Side-chain swaps in a nanobody against a LytTR family protein

The target was a LytTR family DNA-binding domain-containing protein from Bacillaceae.

Target sequence, possibly a single domain: ATIPSMSGHRGATALKTKSLQKDDIFVERTGRSTTIVTTTGDIQTYQTLNELKGDLAEKDFIRSHRSFIINIHYIKNFSAYAKNSFIVSFEGTDKKAMMTKQQLEYFKKYYF

Starting nanobody, numbered sequentially along the chain: QVQLVESGGGLVQAGGSLRLSCTASGRISKRRKMAWFRQAPGKEREFLATVLGGFGFKYYMDSVKGRFTISRDKGKNTVYLQMDSLKPEDTAVYYCTAKDLGKPGGRYWGQGTQVTVSS

The predicted pose of the binder on its target:
């Protein structure tokens, strides 16, 4: 499968890897594809969440779930979803992410 | 290198309200955020509320949701805790803290302010 981001990016550096930016709201992995939700639209990539997280020393992004990375600056609310998970809502998008109870406790320990 | 001064504590009857404030002095990095903790007699300190992020995300301990409200002065080193519908079990020393993001340490504590809720 092809990633649409190749057609939208002209610079060689931008096409090789995507680094998380301050206006990236959250990241979702679905199958082999990764969607970076931003304030100005979504970016598709084949990079895994580990690759994206490992490329950043930013303390503003948290791996909230095996399928999600979230930007703490855009968090609007946590809502209970299931016994050990929460829906995360954001400013800047109507799309949602997930956070596990274990990751919420980590978030509390290191960010609260 | 950060000093935190709480104010607004006191004695109040059950059902009453108090507003706590906390001002940080010294250099506050944008990577530090402020929170409220409390310690009731004979208990360990417990987290109450924090505000963080560019849009002011607020998180509360379940026992105080709907009764307590945290706020901050945007761009300022001051946070507030509005405490409504107070109960005797809210009696505690209330502490303001400042925390370096993403580190297990780096928390600074104020001296605390006593809140006593009589029945």
């Amino acid at each position: 499968a092809t990633i649409p981001s190749m057609s939208g990016h002209r610079g060689a550096t931008a096409l090789k890897t995507k680094s998380l930016q301050k206006d990236d709201i959250f990241v979702e992995r679905t199958g082999r594809s990764t969607t970076i939700v931003t304030t100005t639209g979504d970016i598709q990539t084949y990079q895994t969440l580990n690759e994206l997280k490992g490329d950043l020393a930013e303390k503003d992004f948290i791996r909230s779930h095996r399928s999600f990375i979230i930007n703490i600056h855009y968090i609007k609310n946590f809502s209970a979803y299931a016994k050990n998970s929460f829906i995360v809502s954001f400013e800047g998008t109507d799309k949602k992410a997930m956070m596990t109870k274990q990751q919420l406790e980590y978030f509390k320990k290191y960010y609260f | 290198q950060v000093q935190l001064v709480e104010s607004g504590g006191g004695l109040v009857q059950a059902g009453g309200s108090l507003r706590l404030s906390c001002t940080a002095s010294g250099r506050i990095s944008k990577r530090r955020k402020m929170a409220w903790f409390r310690q009731a007699p004979g208990k360990e300190r417990e987290f109450l509320a924090t505000v963080l992020g560019g849009f002011g995300f607020k998180y509360y301990m379940d026992s105080v949701k709907g009764r307590f409200t945290i706020s901050r002065d945007k761009g300022k080193n001051t946070v507030y805790l509005q405490m409504d519908s107070l109960k005797p079990e809210d009696t505690a020393v209330y502490y303001c803290t400042a925390k370096d993001l993403g580190k297990p340490g780096g928390r600074y504590w104020g001296q605390g302010t006593q809140v006593t809720v009589s029945s």

All structures and outcomes were computed by a structure prediction model, and none was tested experimentally.

The first design swapped the binder's lysine 33 to glutamate in CDR1, and leucine 52 to phenylalanine and phenylalanine 55 to tyrosine in CDR2. It greatly underperformed the starting nanobody in silico, with no reliable placement on the target. Originally, Lys33 had grazed target Tyr111, Leu52 had rested against target Phe107 and Phe112, and Phe55 against target Tyr74 and Glu91. The charge reversal or crowding at 52 may have been responsible, but the effects could not be separated.

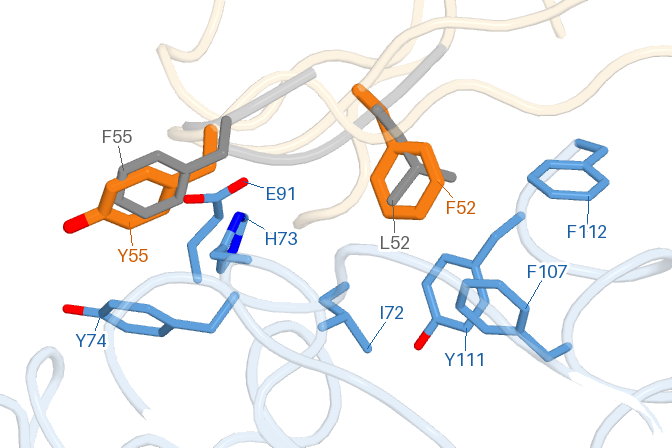
Leucine 52 to phenylalanine and phenylalanine 55 to tyrosine near target Tyr74, Glu91, Phe107 and Phe112, with old side chains gray, new ones orange and target residues blue. Dashes in these pictures mark polar contacts in a single prediction; the text counts only contacts that most of the models share.

The second design changed glycine 53 to leucine in CDR2 and glycine 102 to aspartate in CDR3. By the model, it was far less likely to bind than the start, still the running best. Gly53 had brushed target Ile72 and His73, while Gly102 had formed a main-chain hydrogen bond with target Tyr110. Glycine permits close approaches and unusual backbone angles, so either new side chain could explain why no dependable complex emerged.

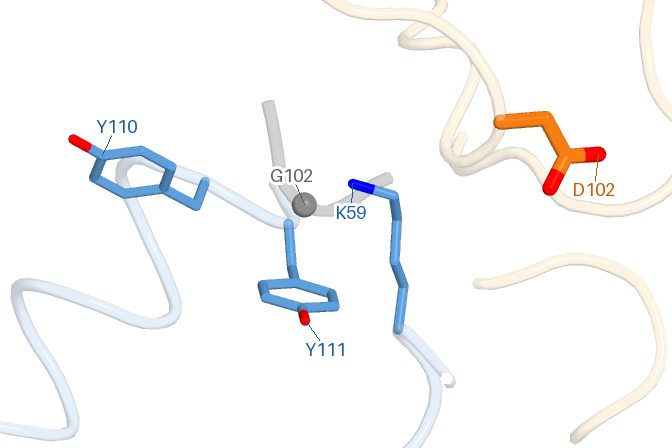
Glycine 102 to aspartate, overlaid on the earlier pose near target Lys59, Tyr110 and Tyr111.

Next came phenylalanine 57 to leucine in CDR2 with leucine 101 to alanine in CDR3. This design heavily underperformed the running best in silico. Phe57 had covered the target stretch from Ile75 to Phe78, and Leu101 had leaned on target Tyr111. Both swaps removed nonpolar surface, plausibly leaving too little to define a binding position.

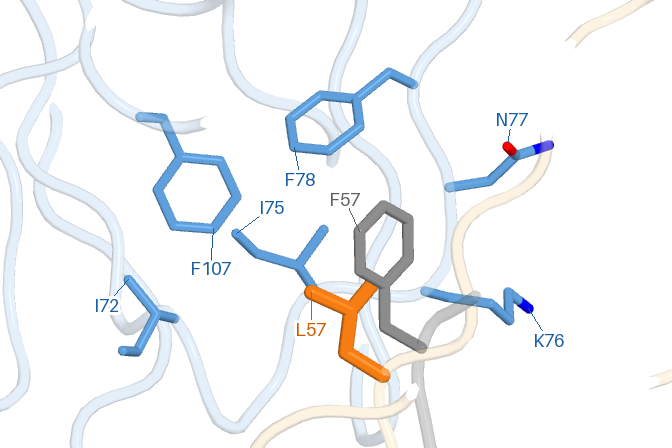
Phenylalanine 57 to leucine beside target Ile75, Lys76, Asn77 and Phe78.

Swapping lysine 30 to proline in CDR1 and leucine 52 to glutamine left the nanobody much less likely to bind, by the model, and its position uncertain. Lys30 had made no consistent contact, though proline could have distorted its loop. Glutamine's polar amide was probably a poor substitute for leucine against target Phe107 and Phe112.

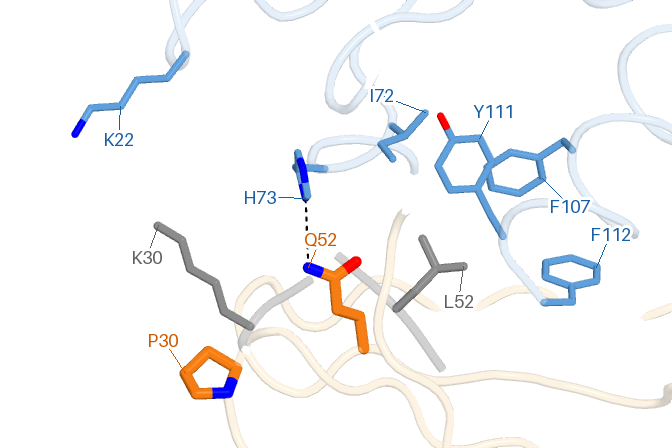
Leucine 52 to glutamine and lysine 30 to proline, with target His73, Phe107 and Phe112.

The fifth design combined glycine 54 to serine in CDR2 with lysine 103 to glutamate in CDR3. It outperformed the start in silico and became the running best. Ser54 kept glycine's backbone hydrogen bonds to target His73 and added side-chain bonding to the same residue. Lys103 had only skimmed target Lys109 and Tyr110, whereas the negatively charged Glu103 formed a salt bridge with target Lys59. Either gain may have offset the loss of contact between binder Lys99 and target Phe112.

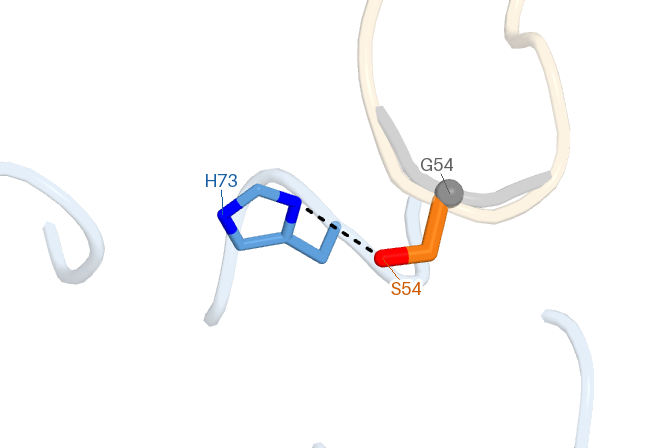
Glycine 54 to serine beside target His73.

On that background, lysine 33 to histidine and leucine 101 to methionine gave a design more likely to bind, by the model, and both swaps were carried forward. Lys33 by then had no persistent partner, but His33 hydrogen-bonded to the backbone of target Tyr111 and lay against that residue and Phe112. The longer, flexible Met101 retained leucine's contact with target Tyr111 and also reached Ile72. Both appeared to complement this hydrophobic patch, though neither could be credited individually.

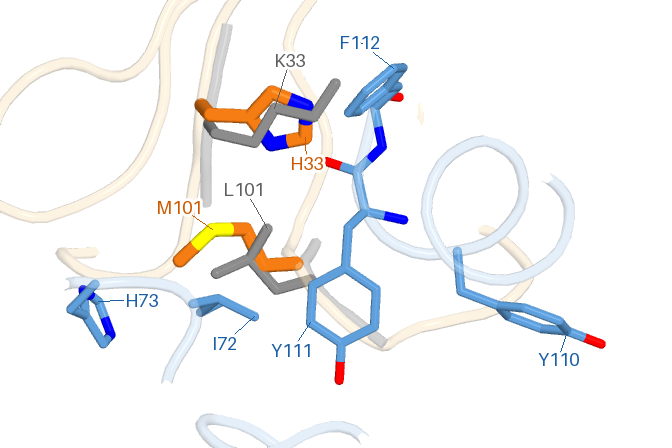
Leucine 101 to methionine and lysine 33 to histidine near target Ile72, Tyr111 and Phe112.

The seventh design swapped tyrosine 59 to serine in CDR2 and glycine 102 to methionine. In silico it underperformed the running best by a wide margin, yielding no trustworthy pose. Binder Tyr59 had lain against target Phe78, Lys108 and Phe112 and hydrogen-bonded to Lys108. Serine was presumably too short to span that surface, and methionine may have disturbed the backbone pairing with target Tyr110.

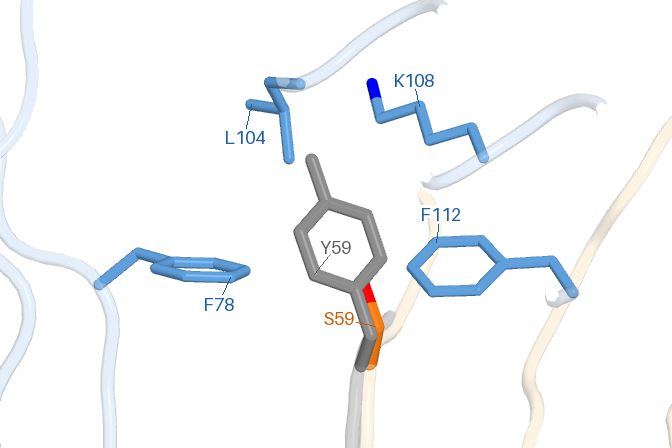
Tyrosine 59 to serine, overlaid on the earlier pose near target Phe78, Leu104, Lys108 and Phe112.

The eighth design carried phenylalanine 55 to tyrosine, tyrosine 59 to tryptophan and, in CDR3, aspartate 100 to tyrosine. It outperformed the running best in silico and replaced it. Trp59 gave up the hydrogen bond to target Lys108 but kept tyrosine's packing partners and extended to target Leu104, suggesting that a broad ring mattered more than that bond. Tyr55 kept phenylalanine's contacts, and Tyr100, like aspartate, scarcely met target Tyr110. Tryptophan was thus the likeliest contributor, although it was never tested alone.

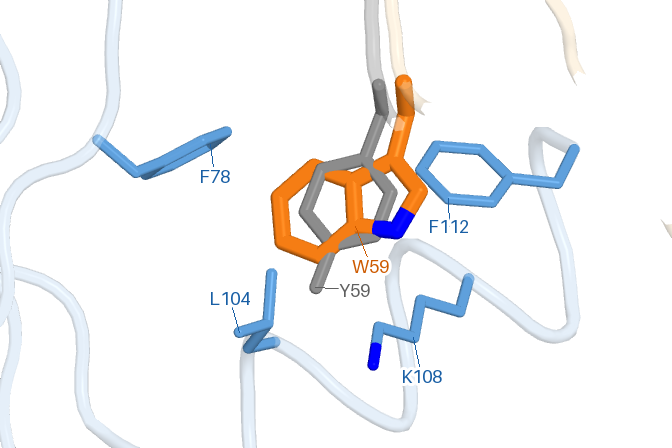
Tyrosine 59 to tryptophan among target Phe78, Leu104, Lys108 and Phe112.

A single CDR1 swap, arginine 31 to leucine, made the nanobody less likely to bind, by the model, and was dropped. Arg31 had formed a salt bridge with target Asp60, whereas uncharged leucine found no lasting partner. The binder shifted: its Arg32 met target His73, but His33 lost its hydrogen bond to target Tyr111 and its contact with Phe112, and Trp59 left target Leu104. The salt bridge therefore seemed to help orient the whole nanobody.

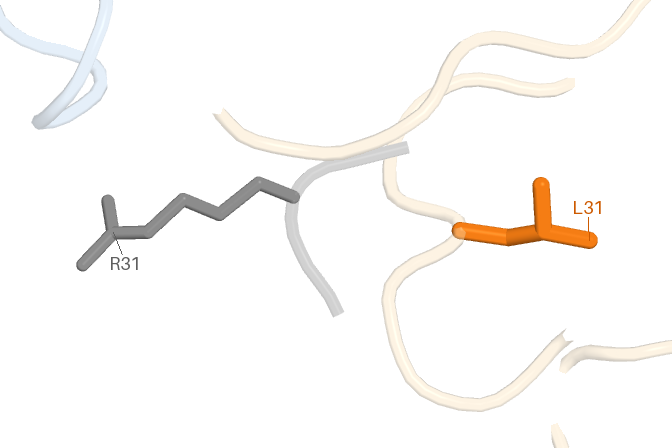
Arginine 31 to leucine, with the old binder overlaid on the new pose and no target residue near enough to draw.

The tenth design, with glycine 53 to serine and glycine 102 to proline, sharply underperformed the running best in silico and could not be placed reliably. Even serine may have crowded position 53, close to target Ile72 and His73. Proline restricts the backbone and lacks an amide hydrogen, and either property could have upset the bond Gly102 had made with target Tyr110.

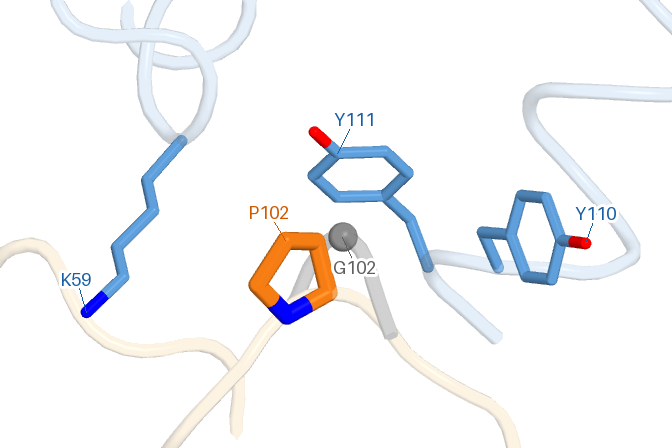
Glycine 102 to proline near target Lys59, Tyr110 and Tyr111.

With tyrosine 55 to asparagine as its only swap, the next design was far less likely to bind than the running best, by the model. The ring that had rested on target Tyr74 and Glu91 was gone, and no convincing complex remained. Since phenylalanine had made the same contacts, the ring probably mattered more than the hydroxyl.

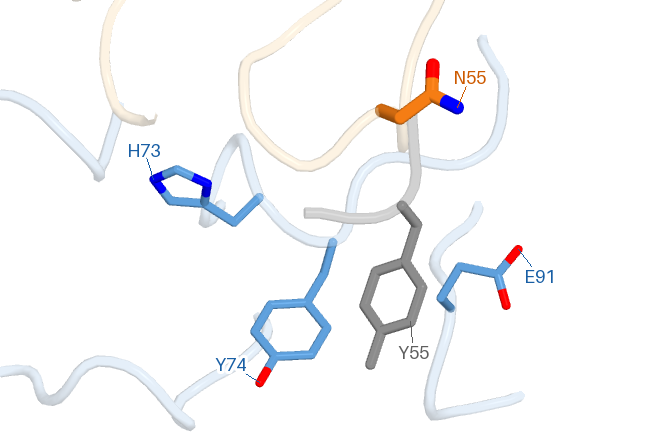
Tyrosine 55 to asparagine, overlaid on the earlier pose near target His73, Tyr74 and Glu91.

The twelfth design swapped tyrosine 55 to aspartate and greatly underperformed in silico, with an unresolved pose. Aspartate might have been repelled by target Glu91, but neutral asparagine had also fared badly, so lost ring packing against target Tyr74 was the simpler explanation.

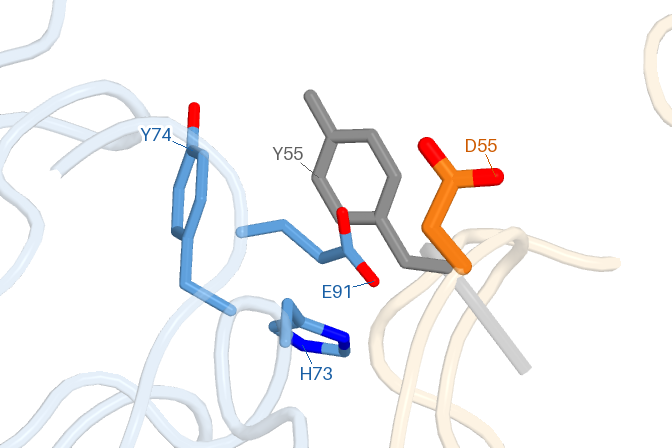
Tyrosine 55 to aspartate near target His73, Tyr74 and Glu91.

Threonine 50 to methionine in CDR2, phenylalanine 57 to asparagine and glycine 102 to phenylalanine together produced a design much less likely to bind, by the model. In the running best, Thr50 had touched target Phe112, Phe57 had covered target Ile75 and Phe78, and Gly102 had paired with target Tyr110. Added bulk at 50 or 102, or lost hydrophobic surface at 57, could each have accounted for the indeterminate pose.

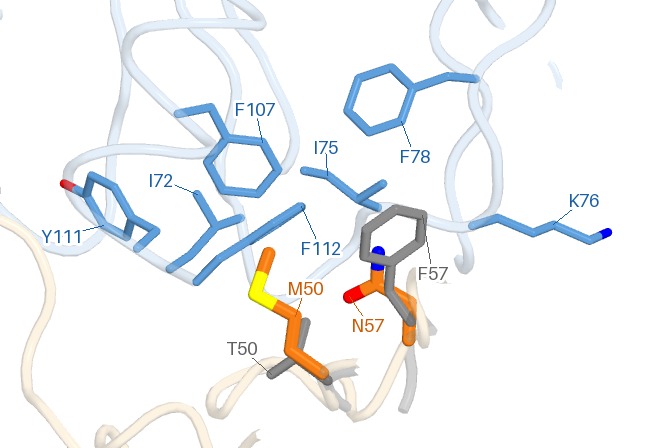
Phenylalanine 57 to asparagine and threonine 50 to methionine, overlaid on the earlier pose near target Ile75, Phe78 and Phe112.

The fourteenth design paired tyrosine 55 to asparagine with glycine 102 to aspartate. It severely underperformed the running best in silico, and its placement was unreliable. Removing the ring from target Tyr74 and Glu91 had already been enough for such a result, so this revealed little about aspartate beside target Tyr110.

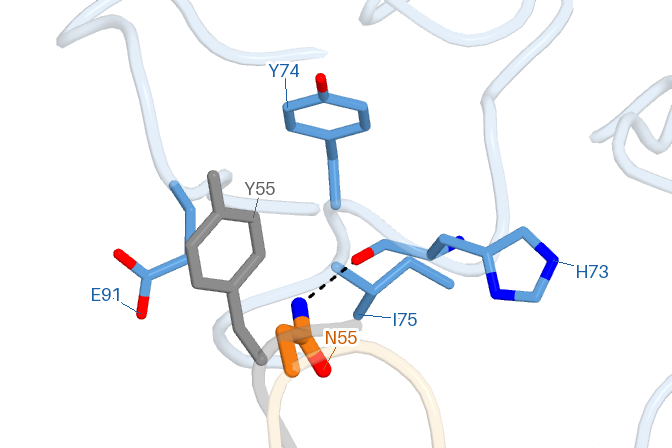
Tyrosine 55 to asparagine near target His73, Tyr74, Ile75 and Glu91.

By the model, binding was far less likely after leucine 52 to tryptophan and tyrosine 55 to arginine, and no credible pose appeared. Tryptophan may have been too large for leucine's place against target Phe107 and Phe112. Arginine could in principle pair with target Glu91, but it lacked the aromatic ring that had met target Tyr74.

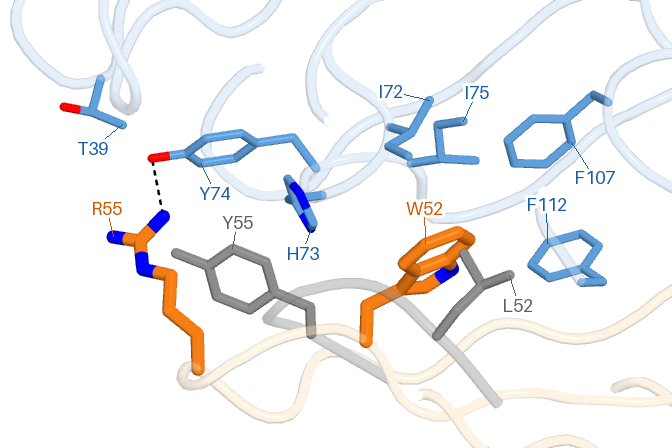
Leucine 52 to tryptophan and tyrosine 55 to arginine near target Tyr74, Phe107 and Phe112.

The sixteenth design swapped histidine 33 to serine alone. It outperformed the running best in silico and took its place. Ser33 preserved the hydrogen bond to the backbone of target Tyr111 while losing histidine's packing against Tyr111 and Phe112, and binder Glu103 now nestled against target Lys59. A smaller donor may have let the loops settle closer, though the contacts did not fully explain the gain.

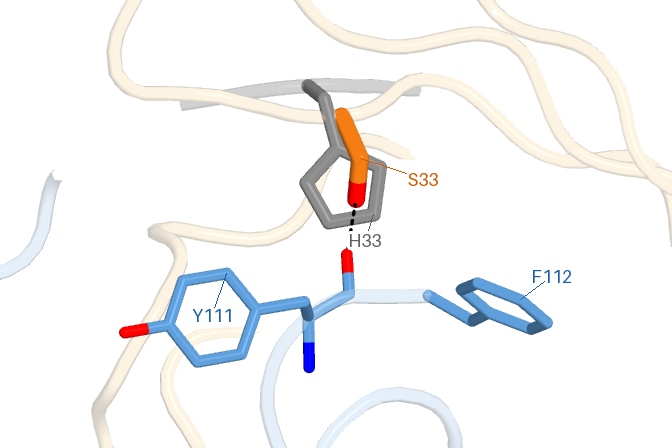
Histidine 33 to serine beside target Tyr111 and Phe112.

That design was the best overall, far more likely to bind than the start by the model, and had a confidently predicted interface. It carried Ser33, Ser54, Tyr55, Trp59, Tyr100, Met101 and Glu103.

Final nanobody: QVQLVESGGGLVQAGGSLRLSCTASGRISKRRSMAWFRQAPGKEREFLATVLGSYGFKWYMDSVKGRFTISRDKGKNTVYLQMDSLKPEDTAVYYCTAKYMGEPGGRYWGQGTQVTVSS

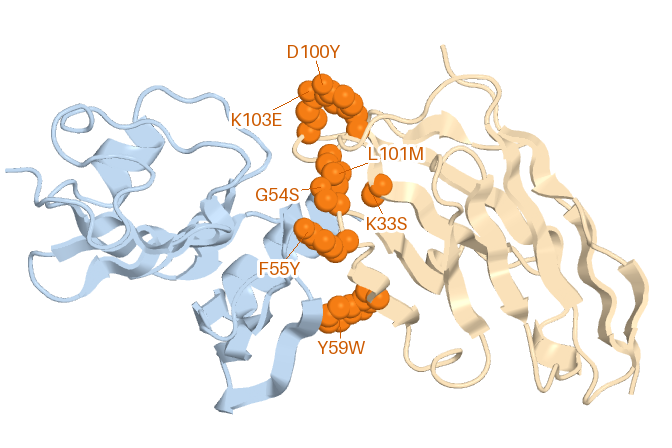
The final complex, with the target pale blue, the binder pale orange and side chains differing from the start as orange spheres.

The predictions favored hydrophobic coverage of the target's aromatic surface. On the binder, this meant an aromatic ring at 55 against target Tyr74, phenylalanine at 57 and tryptophan at 59 around target Phe78, and methionine at 101 against target Ile72 and Tyr111. Binder Phe47, Thr50 and Leu52 gathered around target Phe112. Among polar contacts, the predictions favored serine at 33 for the target Tyr111 backbone, serine at 54 for target His73, arginine at 31 for target Asp60 and glutamate at 103 for target Lys59.

The clearest things to avoid were small polar residues at 55 and loss of the charged side chain at 31. The predictions also argued against replacing Leu52, Gly53, Phe57 or Gly102, or shrinking 59 or 101, although those changes were only examined alongside other swaps.